# Antibody Fv variants against an Actinomycetes SH3 domain-containing protein

The target was an SH3 domain-containing protein from Actinomycetes.

Target sequence: MRALAAKLTLATVSVALLGGPAHAQVGRDAAGVPGRFVADTEIVAAPGGAVVGMGRNGQRVTINCQAADRNWWHLNAPEAAGWVWQPGQVLREYGTPEPRIC

Starting Fv, numbered sequentially along each chain: VH: EVQLVQSGAEVKKPGASVKVSCKASGYTFTSDSMHWVRQAPGQGLEWIGGIIPKYGTTKYRQKFQGRVTMTADTSTSTVYMELSSLRSEDTAVYYCARLLQVPTRSGSSFFIDVWGQGTLVTVSS VL: DVQVTQSPSSLSASVGDRVTITCRSSQSVSSSDGESYLSWYLHKPGKAPQLLIYEASNRASGVPDRFSGSGSGTDFTLTISSLQPEDFATYYCMQTYVIPYTFGQGTKVEIK

Here is the predicted structure of the unmutated complex.
Amino acid sequence: MRALAAKLTLATVSVALLGGPAHAQVGRDAAGVPGRFVADTEIVAAPGGAVVGMGRNGQRVTINCQAADRNWWHLNAPEAAGWVWQPGQVLREYGTPEPRIC
Amino acid sequence: EVQLVQSGAEVKKPGASVKVSCKASGYTFTSDSMHWVRQAPGQGLEWIGGIIPKYGTTKYRQKFQGRVTMTADTSTSTVYMELSSLRSEDTAVYYCARLLQVPTRSGSSFFIDVWGQGTLVTVSS
Amino acid sequence: DVQVTQSPSSLSASVGDRVTITCRSSQSVSSSDGESYLSWYLHKPGKAPQLLIYEASNRASGVPDRFSGSGSGTDFTLTISSLQPEDFATYYCMQTYVIPYTFGQGTKVEIK
């Protein structure tokens, strides 16, 4: 049985459409937002969690979504996919939309 | 009203440690980062580092790495900065400061919007 | 690290004067679309610093309209259009584009 393995975005809970036709998962709602590192940055498995890789200053990334606090972005980087504390470390590319809430 | 209230002045000998507290009120403490900035006599402002209280995640300016530890107690809405191996050049007023984040078209704008009253730490023999 | 240099280091002025303080960073602190990660603070002895301007040009709540900020990239300006007695203080700019965050060395504005 497939558990409701769709990782919930906060948007899918708005009223009544939890497990219905609207499913939420990283990358399900829209294409990621392009960006880049502006500092060498630890990539972690979860906000506040274990380091799984490093982003390097200047590397381009795809920002998949963000936590509700907007400080943690989930992204794909050359070394790893995971979460980063974005202030002072990652910027999104000009003219791109704000990353969706996960 | 958002307030940051710091512990009182400290006098220390070289080689000792100091721990300064900063109690926050008037907002949801856990998600905004809290930063520490100091000003030595006759000098400008110097960023030391910051902490995200919810996660305990810290970033420190390189010159303080290994001597500074920032912690948070979310149950009391208090952050702490401990500076060890004190030297006379560590004599300064130490401020805690909330970094506010507001959304913009290409990311977030962030800046310090609220400062604590400052804590004088004097290091002298 | 991004160095931030203010100019002048100090100045003397009279009430009513127009005052201009500049801040220059060693690299751009603006995004490619010109959003600037630069803020300005006022600091008086014995008091906490106070936010004046964020994102280069936005006045913080409660800050009088005689304060204005401008600039982008590496060059930023704080202007006080008509100096008041309460404006005698030290002013700092701060970049928050990249860690470590850095301040200018300060500009002391003194009464003439």
């Amino acid at each position: 049985m497939r558990a409701l393995a769709a990782k919930l975005t906060l948007a899918t809970v708005s009223v009544a459409l939890l497990g219905g036709p609207a499913h939420a998962q990283v990358g399900r709602d829209a294409a990621g937002v392009p960006g880049r590192f502006v500092a060498d940055t630890e990539i972690v498995a979860a906000p506040g969690g274990a380091v799984v890789g490093m982003g390097r200053n200047g590397q381009r990334v795809t920002i998949n979504c963000q936590a509700a606090d907007r400080n943690w972005w989930h992204l794909n980087a050359p070394e790893a996919a995971g979460w980063v504390w974005q202030p002072g470390q990652v910027l999104r590319e000009y003219g791109t939309p704000e990353p969706r809430i996960c | 009203e958002v307030q940051l209230v710091q512990s009182g002045a400290e006098v220390k000998k070289p080689g000792a440690s100091v721990k300064v507290s900063c109690k926050a009120s008037g907002y949801t403490f856990t998600s905004d980062s809290m930063h520490w900035v100091r000003q030595a006599p006759g000098q400008g402002l110097e960023w030391i580092g910051g902490i995200i209280p919810k996660y305990g995640t810290t970033k420190y300016r390189q010159k303080f790495q290994g001597r500074v530890t920032m912690t948070a107690d979310t149950s009391t809405s208090t952050v702490y900065m401990e500076l060890s191996s004190l030297r006379s050049e560590d004599t300064a007023v130490y401020y805690c400061a909330r970094l506010l984040q507001v959304p913009t078209r290409s990311g977030s704008s962030f800046f310090i919007d609220v400062w604590g009253q400052g804590t004088l730490v004097t290091v002298s023999s | 690290d991004v160095q931030v240099t203010q100019s002048p280091s100090s100045l003397s002025a009279s009430v009513g004067d127009r005052v201009t303080i500049t801040c220059r960073s060693s690299q751009s602190v603006s995004s490619s679309d010109g959003e600037s990660y630069l803020s300005w603070y006022l600091h008086k002895p014995g008091k906490a610093p106070q936010l004046l301007i964020y994102e280069a040009s936005n006045r913080a709540s409660g800050v009088p309209d005689r304060f204005s900020g401008s600039g982008s990239g590496t060059d930023f300006t704080l202007t006080i259009s008509s100096l008041q007695p309460e404006d005698f203080a030290t002013y700092y700019c701060m970049q928050t584009y990249v860690i470590p965050y850095t301040f200018g060395q300060g500009t002391k504005v003194e009464i003439k």

All structures and outcomes were computed, and none was confirmed by experiment.

## CDR-H2 and CDR-H3

Round 1 combined heavy-chain K59D and S106T. K59 had grazed target E42 and Q89, and S106 had just reached target R92. With both in place, the target was predicted to be engaged less well than by the starting design, which remained the current lead. The variant had no reliable pose. An aspartate near target E42 may have been repelled, but the substitutions were not tested separately.

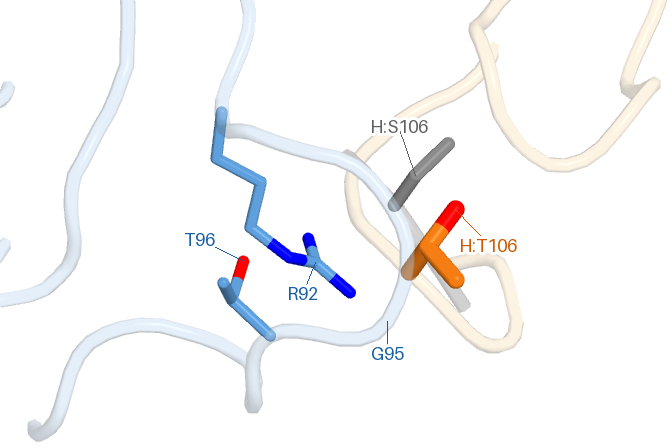
Heavy-chain S106T laid onto the earlier pose near target R92, G95 and T96, with the old side chain gray, the new one orange and target residues blue. Dashes in these pictures mark polar contacts in a single prediction; only those that persist from model to model count as bonds in the text.

Round 2 paired heavy-chain Y55A and G107R. Y55 had rested against target P47, G48 and W72, while the G107 backbone had hydrogen-bonded to target R92. After these substitutions, the binder showed a loss in predicted affinity and could not be placed with confidence. Removing the aromatic ring or crowding a glycine site with arginine could each have been responsible.

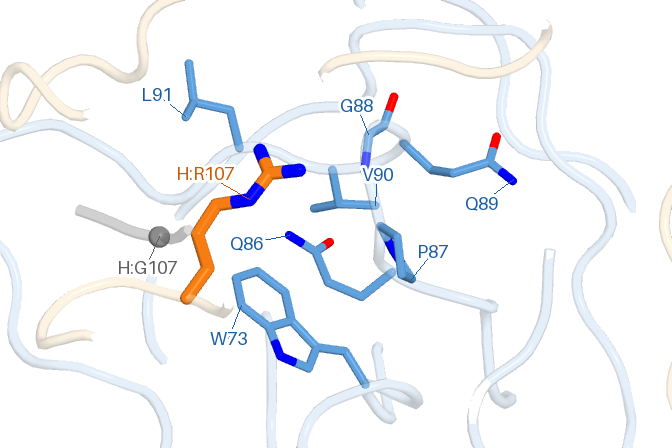
Heavy-chain G107R, with target W73 and the stretch from Q86 to L91.

Round 3 assessed heavy-chain I52L and T57S in CDR-H2. I52 had lain against target W72 and W85, both strand residues, and T57 against W72. The variant far outperformed the current lead in the predictions, and both substitutions were carried forward.

L52 kept both tryptophans and added target N71, while S57 stayed on W72. The pose shifted: heavy-chain Y55 gained a hydrogen bond to target D69, heavy-chain K59 gained one to the target P87 backbone, and light-chain S32 met target Y94. Backbone hydrogen bonds were lost from heavy-chain S31 to target N71 and from heavy-chain T104 and G107 to target R92. Both substitutions removed a branch next to the backbone, which may have let the loop settle better against the tryptophans.

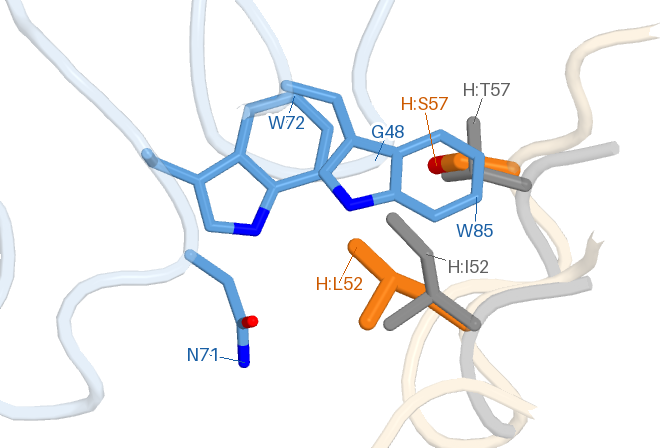
Heavy-chain I52L and T57S beside target G48, N71, W72 and W85.

## CDR-H2 and the surrounding loops

Round 4 introduced heavy-chain G50I and light-chain D33N. G50 had made marginal contact with target W85, and D33 had formed a salt bridge with target R92. With this pair in place, modelled engagement was far worse than for the current lead, and no dependable pose emerged. Isoleucine may have been too bulky beside W85, and neutral asparagine could not have kept the salt bridge.

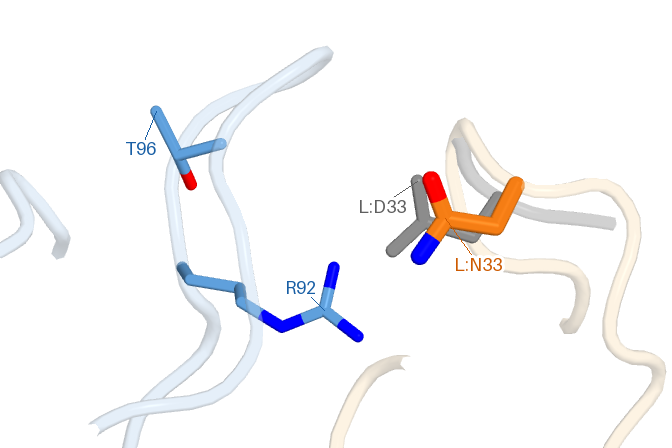
Light-chain D33N laid onto the earlier pose, with target R92 and T96.

Round 5 made heavy-chain S57G and light-chain Y101A. S57 had touched target W72, and Y101 had hydrogen-bonded to the backbone of target P87. After the change, predicted affinity fell far below that of the current lead. The binding geometry was uncertain, but both substitutions cut away side chains that had met the target, so either could have removed needed support.

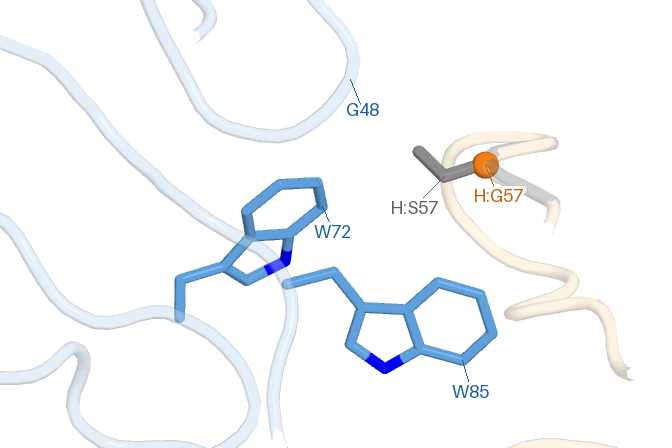
Heavy-chain S57G laid onto the earlier pose, with target G48, W72 and W85.

Round 6 assessed heavy-chain K59E and F110Y. K59 had lain along target W85 and hydrogen-bonded to the backbone of target P87, a residue that F110 also touched. The binder was predicted to underperform the current lead by a wide margin and had no settled pose. Glutamate cannot donate lysine's hydrogen bond to a backbone carbonyl, and this was the second setback involving an acid at this position. The added hydroxyl of Y110 might also have interfered.

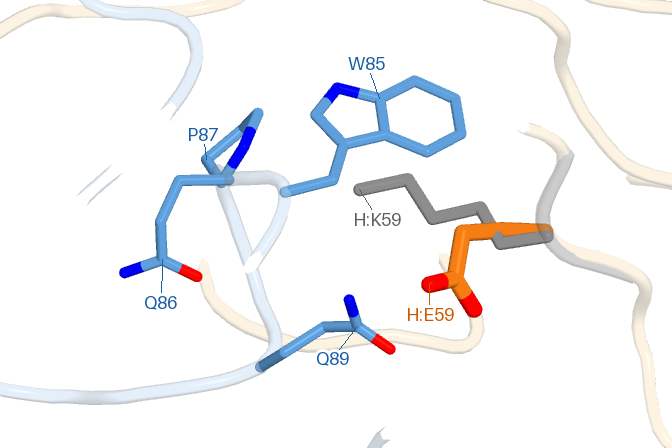
Heavy-chain K59E laid onto the earlier pose, with target W85, Q86, P87 and Q89.

Round 7 tested heavy-chain Y55N alone. The tyrosine had covered target P47, G48 and W72 and hydrogen-bonded to target D69. With asparagine in place, the target was expected to be engaged far less well than by the current lead. No trustworthy pose was obtained. A short, polar amide probably could not replace the broad face that a ring offers to proline and tryptophan.

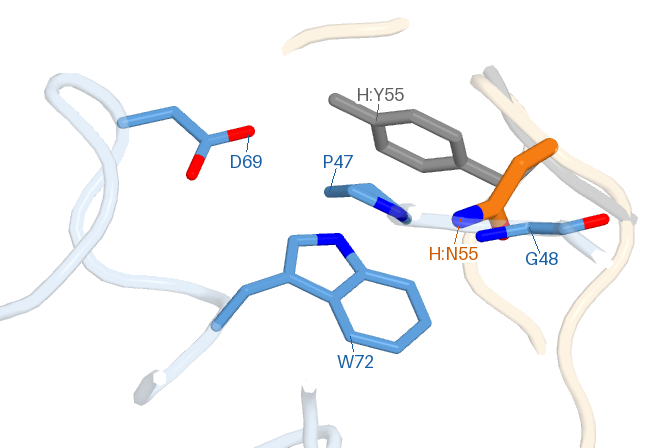
Heavy-chain Y55N laid onto the earlier pose, with target P47, G48, D69 and W72.

## CDR-L3 and target P87 to L91

Round 8 joined heavy-chain T58Q with light-chain Y97R. T58 had only skimmed target W85, whereas Y97 had pressed against target L91. After these substitutions, the binder showed a large loss in computed affinity. Q58 remained peripheral, but R97 lay close to target R36, the pose moved, and light-chain V98 lost target L91. Repulsion between the arginines and poorer cover of the leucine seemed the likeliest causes, although Y97R was not isolated.

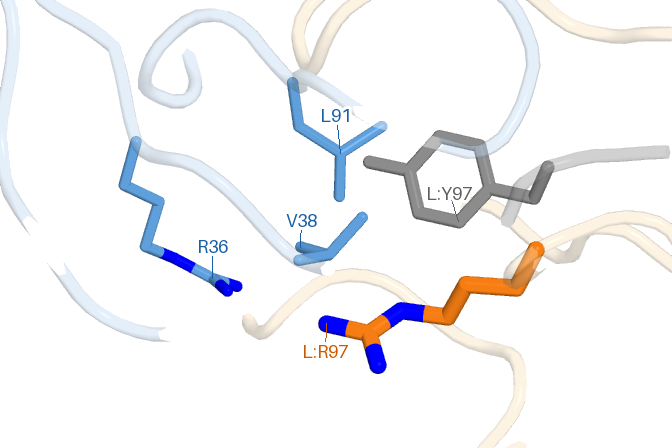
Light-chain Y97R with target R36, V38 and L91.

Round 9 assessed light-chain Y101I, replacing the tyrosine that had hydrogen-bonded to the target P87 backbone. The binder underperformed the current lead in the predictions. I101 found no stable contact, and the pose shifted. Hydrogen bonds from heavy-chain Y55 to target D69 and from heavy-chain K59 to target P87 disappeared, as did the contact of light-chain V98 with target L91. The shorter, branched side chain probably could not reach the target loop.

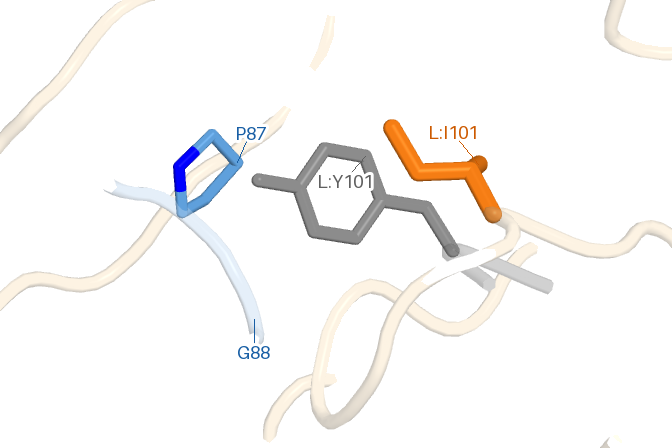
Light-chain Y101I with target P87 and G88.

Round 10 tested light-chain I99L. The isoleucine had nestled against target A39, G88 and Q89, with a backbone-to-backbone hydrogen bond to G88. With leucine in place, predicted engagement was worse than for the current lead. L99 kept that bond and its contacts with G88 and Q89 but lost A39. Heavy-chain Y55 and K59 again lost their hydrogen bonds. Because the two side chains are isomers, shape appeared to matter here beyond hydrophobicity.

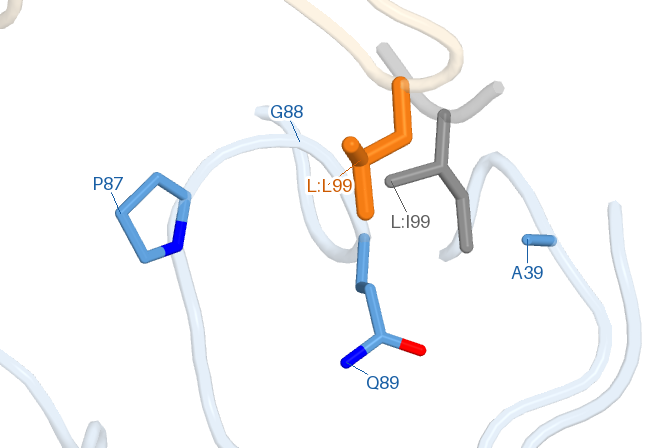
Light-chain I99L with target A39, P87, G88 and Q89.

## Around target N71, W85 and P87

Round 11 combined heavy-chain G50L and K59G. G50 had lightly touched target W85, while K59 had leaned on that ring and bonded to the target P87 backbone. After both substitutions, expected affinity dropped far below that of the current lead, and the pose was unresolved. Leucine may have crowded position 50, as suspected for isoleucine, while glycine at 59 left no side chain to make the lysine's contacts.

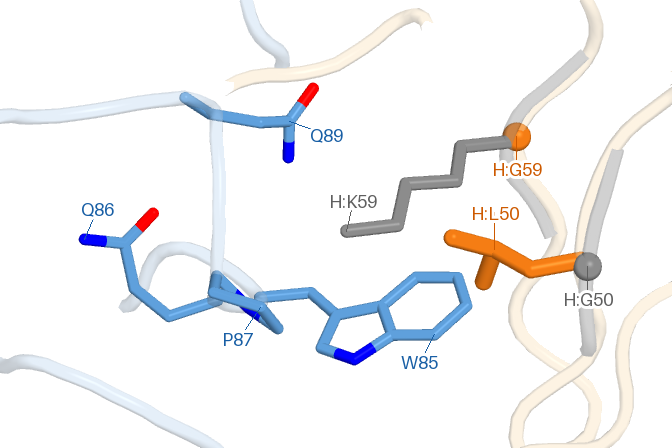
Heavy-chain K59G and G50L laid onto the earlier pose, with target W85, Q86, P87 and Q89.

Round 12 assessed heavy-chain K59R and S106N. K59 had contacted target W85 and P87, and the S106 backbone had hydrogen-bonded to target R92. The variant was computed to underperform the current lead. N106 preserved the backbone bond. R59 stayed on W85 but made no hydrogen bond to P87, and light-chain V98 lost target L91. This suggested that positive charge alone was insufficient at position 59, though an effect of N106 could not be excluded.

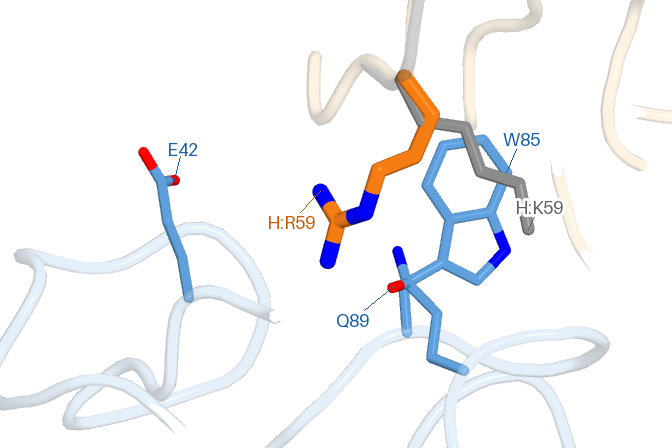
Heavy-chain K59R with target E42, W85 and Q89, the old binder laid onto the new pose.

Round 13 paired heavy-chain S31G with light-chain Y101F. S31 had brushed target N71, and Y101 had bonded to the target P87 backbone. With these in place, the target was predicted to be engaged about as well as by the current lead, which was retained.

G31 still brushed N71, and F101 rested on target G88. Heavy-chain S57 and K59 gained contacts with target W85 and Q89, respectively, while the contacts lost elsewhere in round 9 were lost again. Compared with isoleucine, phenylalanine suggested that the ring at light-chain 101 mattered more than the hydroxyl.

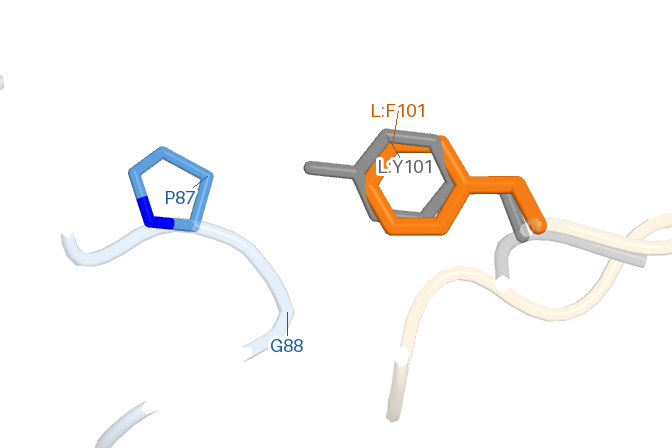
Light-chain Y101F with target P87 and G88.

Round 14 made heavy-chain L52I, a return to the starting residue, and heavy-chain Q101K. L52 had touched target N71, W72 and W85, while Q101 had lain against target R70 and hydrogen-bonded to its backbone. After the change, the binder lost predicted affinity relative to the current lead. I52 reached the same residues, and K101 touched target D69 and R70 without the hydrogen bond. Heavy-chain K59 gained target Q89, and heavy-chain Y55 lost its bond to D69. Either the missing bonds or a subtler misfit of isoleucine could have contributed.

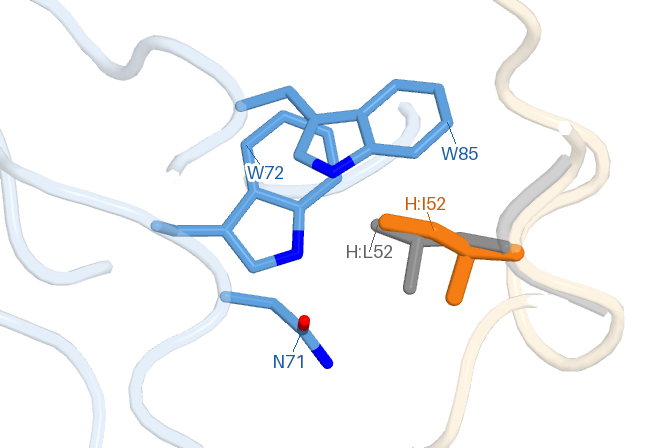
Heavy-chain L52I with target N71, W72 and W85.

## CDR-L1 and the heavy-chain loops

Round 15 assessed heavy-chain G50A and light-chain S31Y. The old residues had made only glancing contacts, G50 with target W85 and S31 with target R92. The binder was predicted to outperform the current lead and replaced it, carrying both substitutions.

A50 still scarcely met W85, but Y31 spread over target R92, E93 and Y94 and hydrogen-bonded to the R92 backbone. Heavy-chain S57 also gained W85. Hydrogen bonds were lost from heavy-chain Y55 to target D69, and from light-chain S32 and Y101 to the backbones of target G95 and P87, respectively. The tyrosine's added surface was a plausible explanation, but it was not tested apart from G50A.

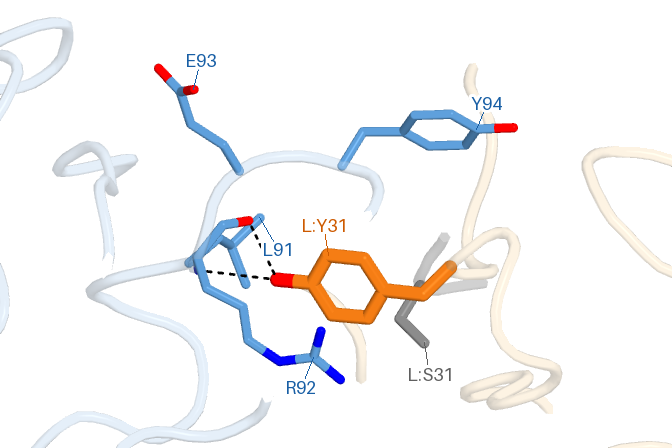
Light-chain S31Y with target L91, R92, E93 and Y94.

Round 16 tested heavy-chain Y55R, where the ring had still covered target P47, G48 and W72. With arginine in place, modelled engagement was far poorer than for the current lead, and no reliable pose was found. The lead already lacked the hydrogen bond to target D69, so this result, like Y55N, pointed to aromatic packing as the tyrosine's main contribution.

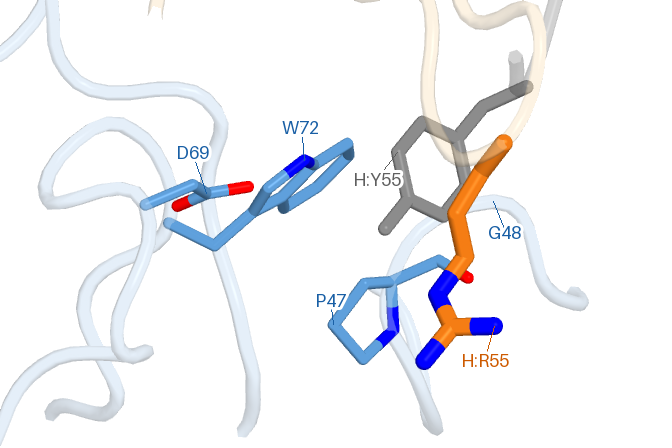
Heavy-chain Y55R with target P47, G48, D69 and W72.

Round 17 introduced light-chain D33V. By then the aspartate had no salt bridge with target R92 and only grazed target T96. After the substitution, the binder showed a gain in predicted affinity and became the current lead. V33 made no consistent target contact. Elsewhere, heavy-chain K59 gained a hydrogen bond to the target W85 backbone, the backbones of light-chain Y31 and target G95 bonded, and light-chain S32 lost target Y94. The valine's own contacts did not explain the gain, which may have come from a rearranged CDR-L1.

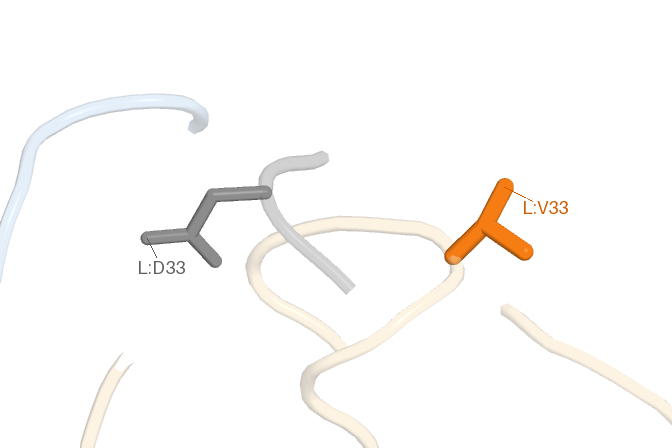
Light-chain D33V, the old binder laid onto the new pose, with no target residue near enough to be drawn.

Round 18 assessed heavy-chain A50G and P103R. A50 had barely reached target W85, and P103 had rested on target R70. The variant outperformed the current lead in the predictions, and both substitutions were kept.

G50 remained marginal, and R103 lay against R70 despite their like charges. Heavy-chain Q101 moved its hydrogen bond from the backbone of target R70 to that of D69. Heavy-chain S33 and S57 gained contacts with target W85 and W72, respectively, while heavy-chain K59 lost its bond to the W85 backbone. Releasing the proline's constraint or freeing space at position 50 may have outweighed the repulsion, but the contacts did not settle the cause.

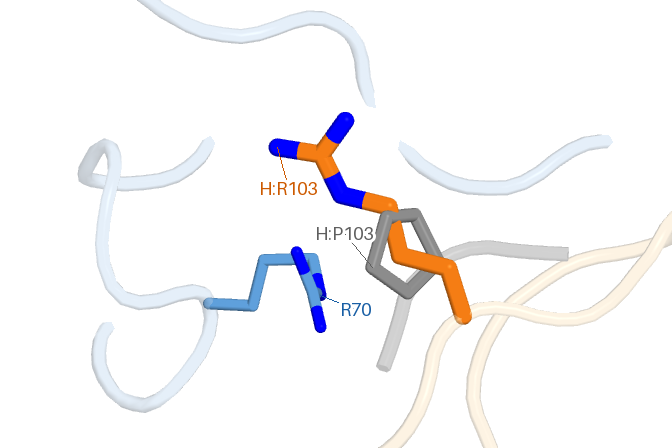
Heavy-chain P103R beside target R70.

## The whole interface

The round 18 design was the best overall, with a confidently modelled interface and far better predicted binding than the start. It carried heavy-chain I52L, T57S and P103R, and light-chain S31Y and D33V.

Final sequence: VH: EVQLVQSGAEVKKPGASVKVSCKASGYTFTSDSMHWVRQAPGQGLEWIGGILPKYGSTKYRQKFQGRVTMTADTSTSTVYMELSSLRSEDTAVYYCARLLQVRTRSGSSFFIDVWGQGTLVTVSS VL: DVQVTQSPSSLSASVGDRVTITCRSSQSVSYSVGESYLSWYLHKPGKAPQLLIYEASNRASGVPDRFSGSGSGTDFTLTISSLQPEDFATYYCMQTYVIPYTFGQGTKVEIK

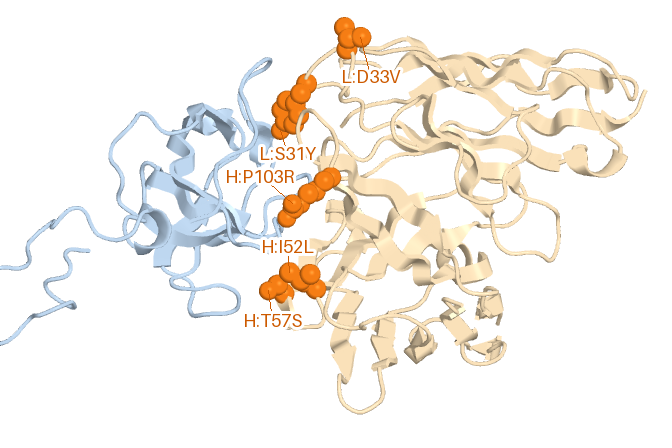
The final complex, with the target pale blue, the binder pale orange and side chains that differ from the start as orange spheres.

The predictions favored a CDR-H2 fitted closely around target W72 and W85. On the heavy chain, that meant leucine at 52 together with serine at 57, tyrosine at 55 to cover target P47 and G48, and lysine at 59 to lie along W85 and bond to the target P87 backbone. Glycine or alanine suited heavy-chain 50. In CDR-H3, the favored design placed Q101 and R103 against target R70, F110 on target P87, and S108 in a hydrogen bond with target E98.

On the light chain, the predictions favored tyrosines at 31 and 97 around target L91 and R92, isoleucine at 99 against target A39, G88 and Q89, and an aromatic ring at 101. Light-chain V98 added hydrophobic contact and E35 formed a salt bridge with target R92, though neither was varied.

Single substitutions argued against asparagine or arginine at heavy-chain 55, leucine at light-chain 99 and isoleucine at light-chain 101. Less certainly, because they came in pairs, the predictions disfavored bulk at heavy-chain 50, an acid, glycine or arginine at heavy-chain 59, and a positive charge at light-chain 97 near target R36.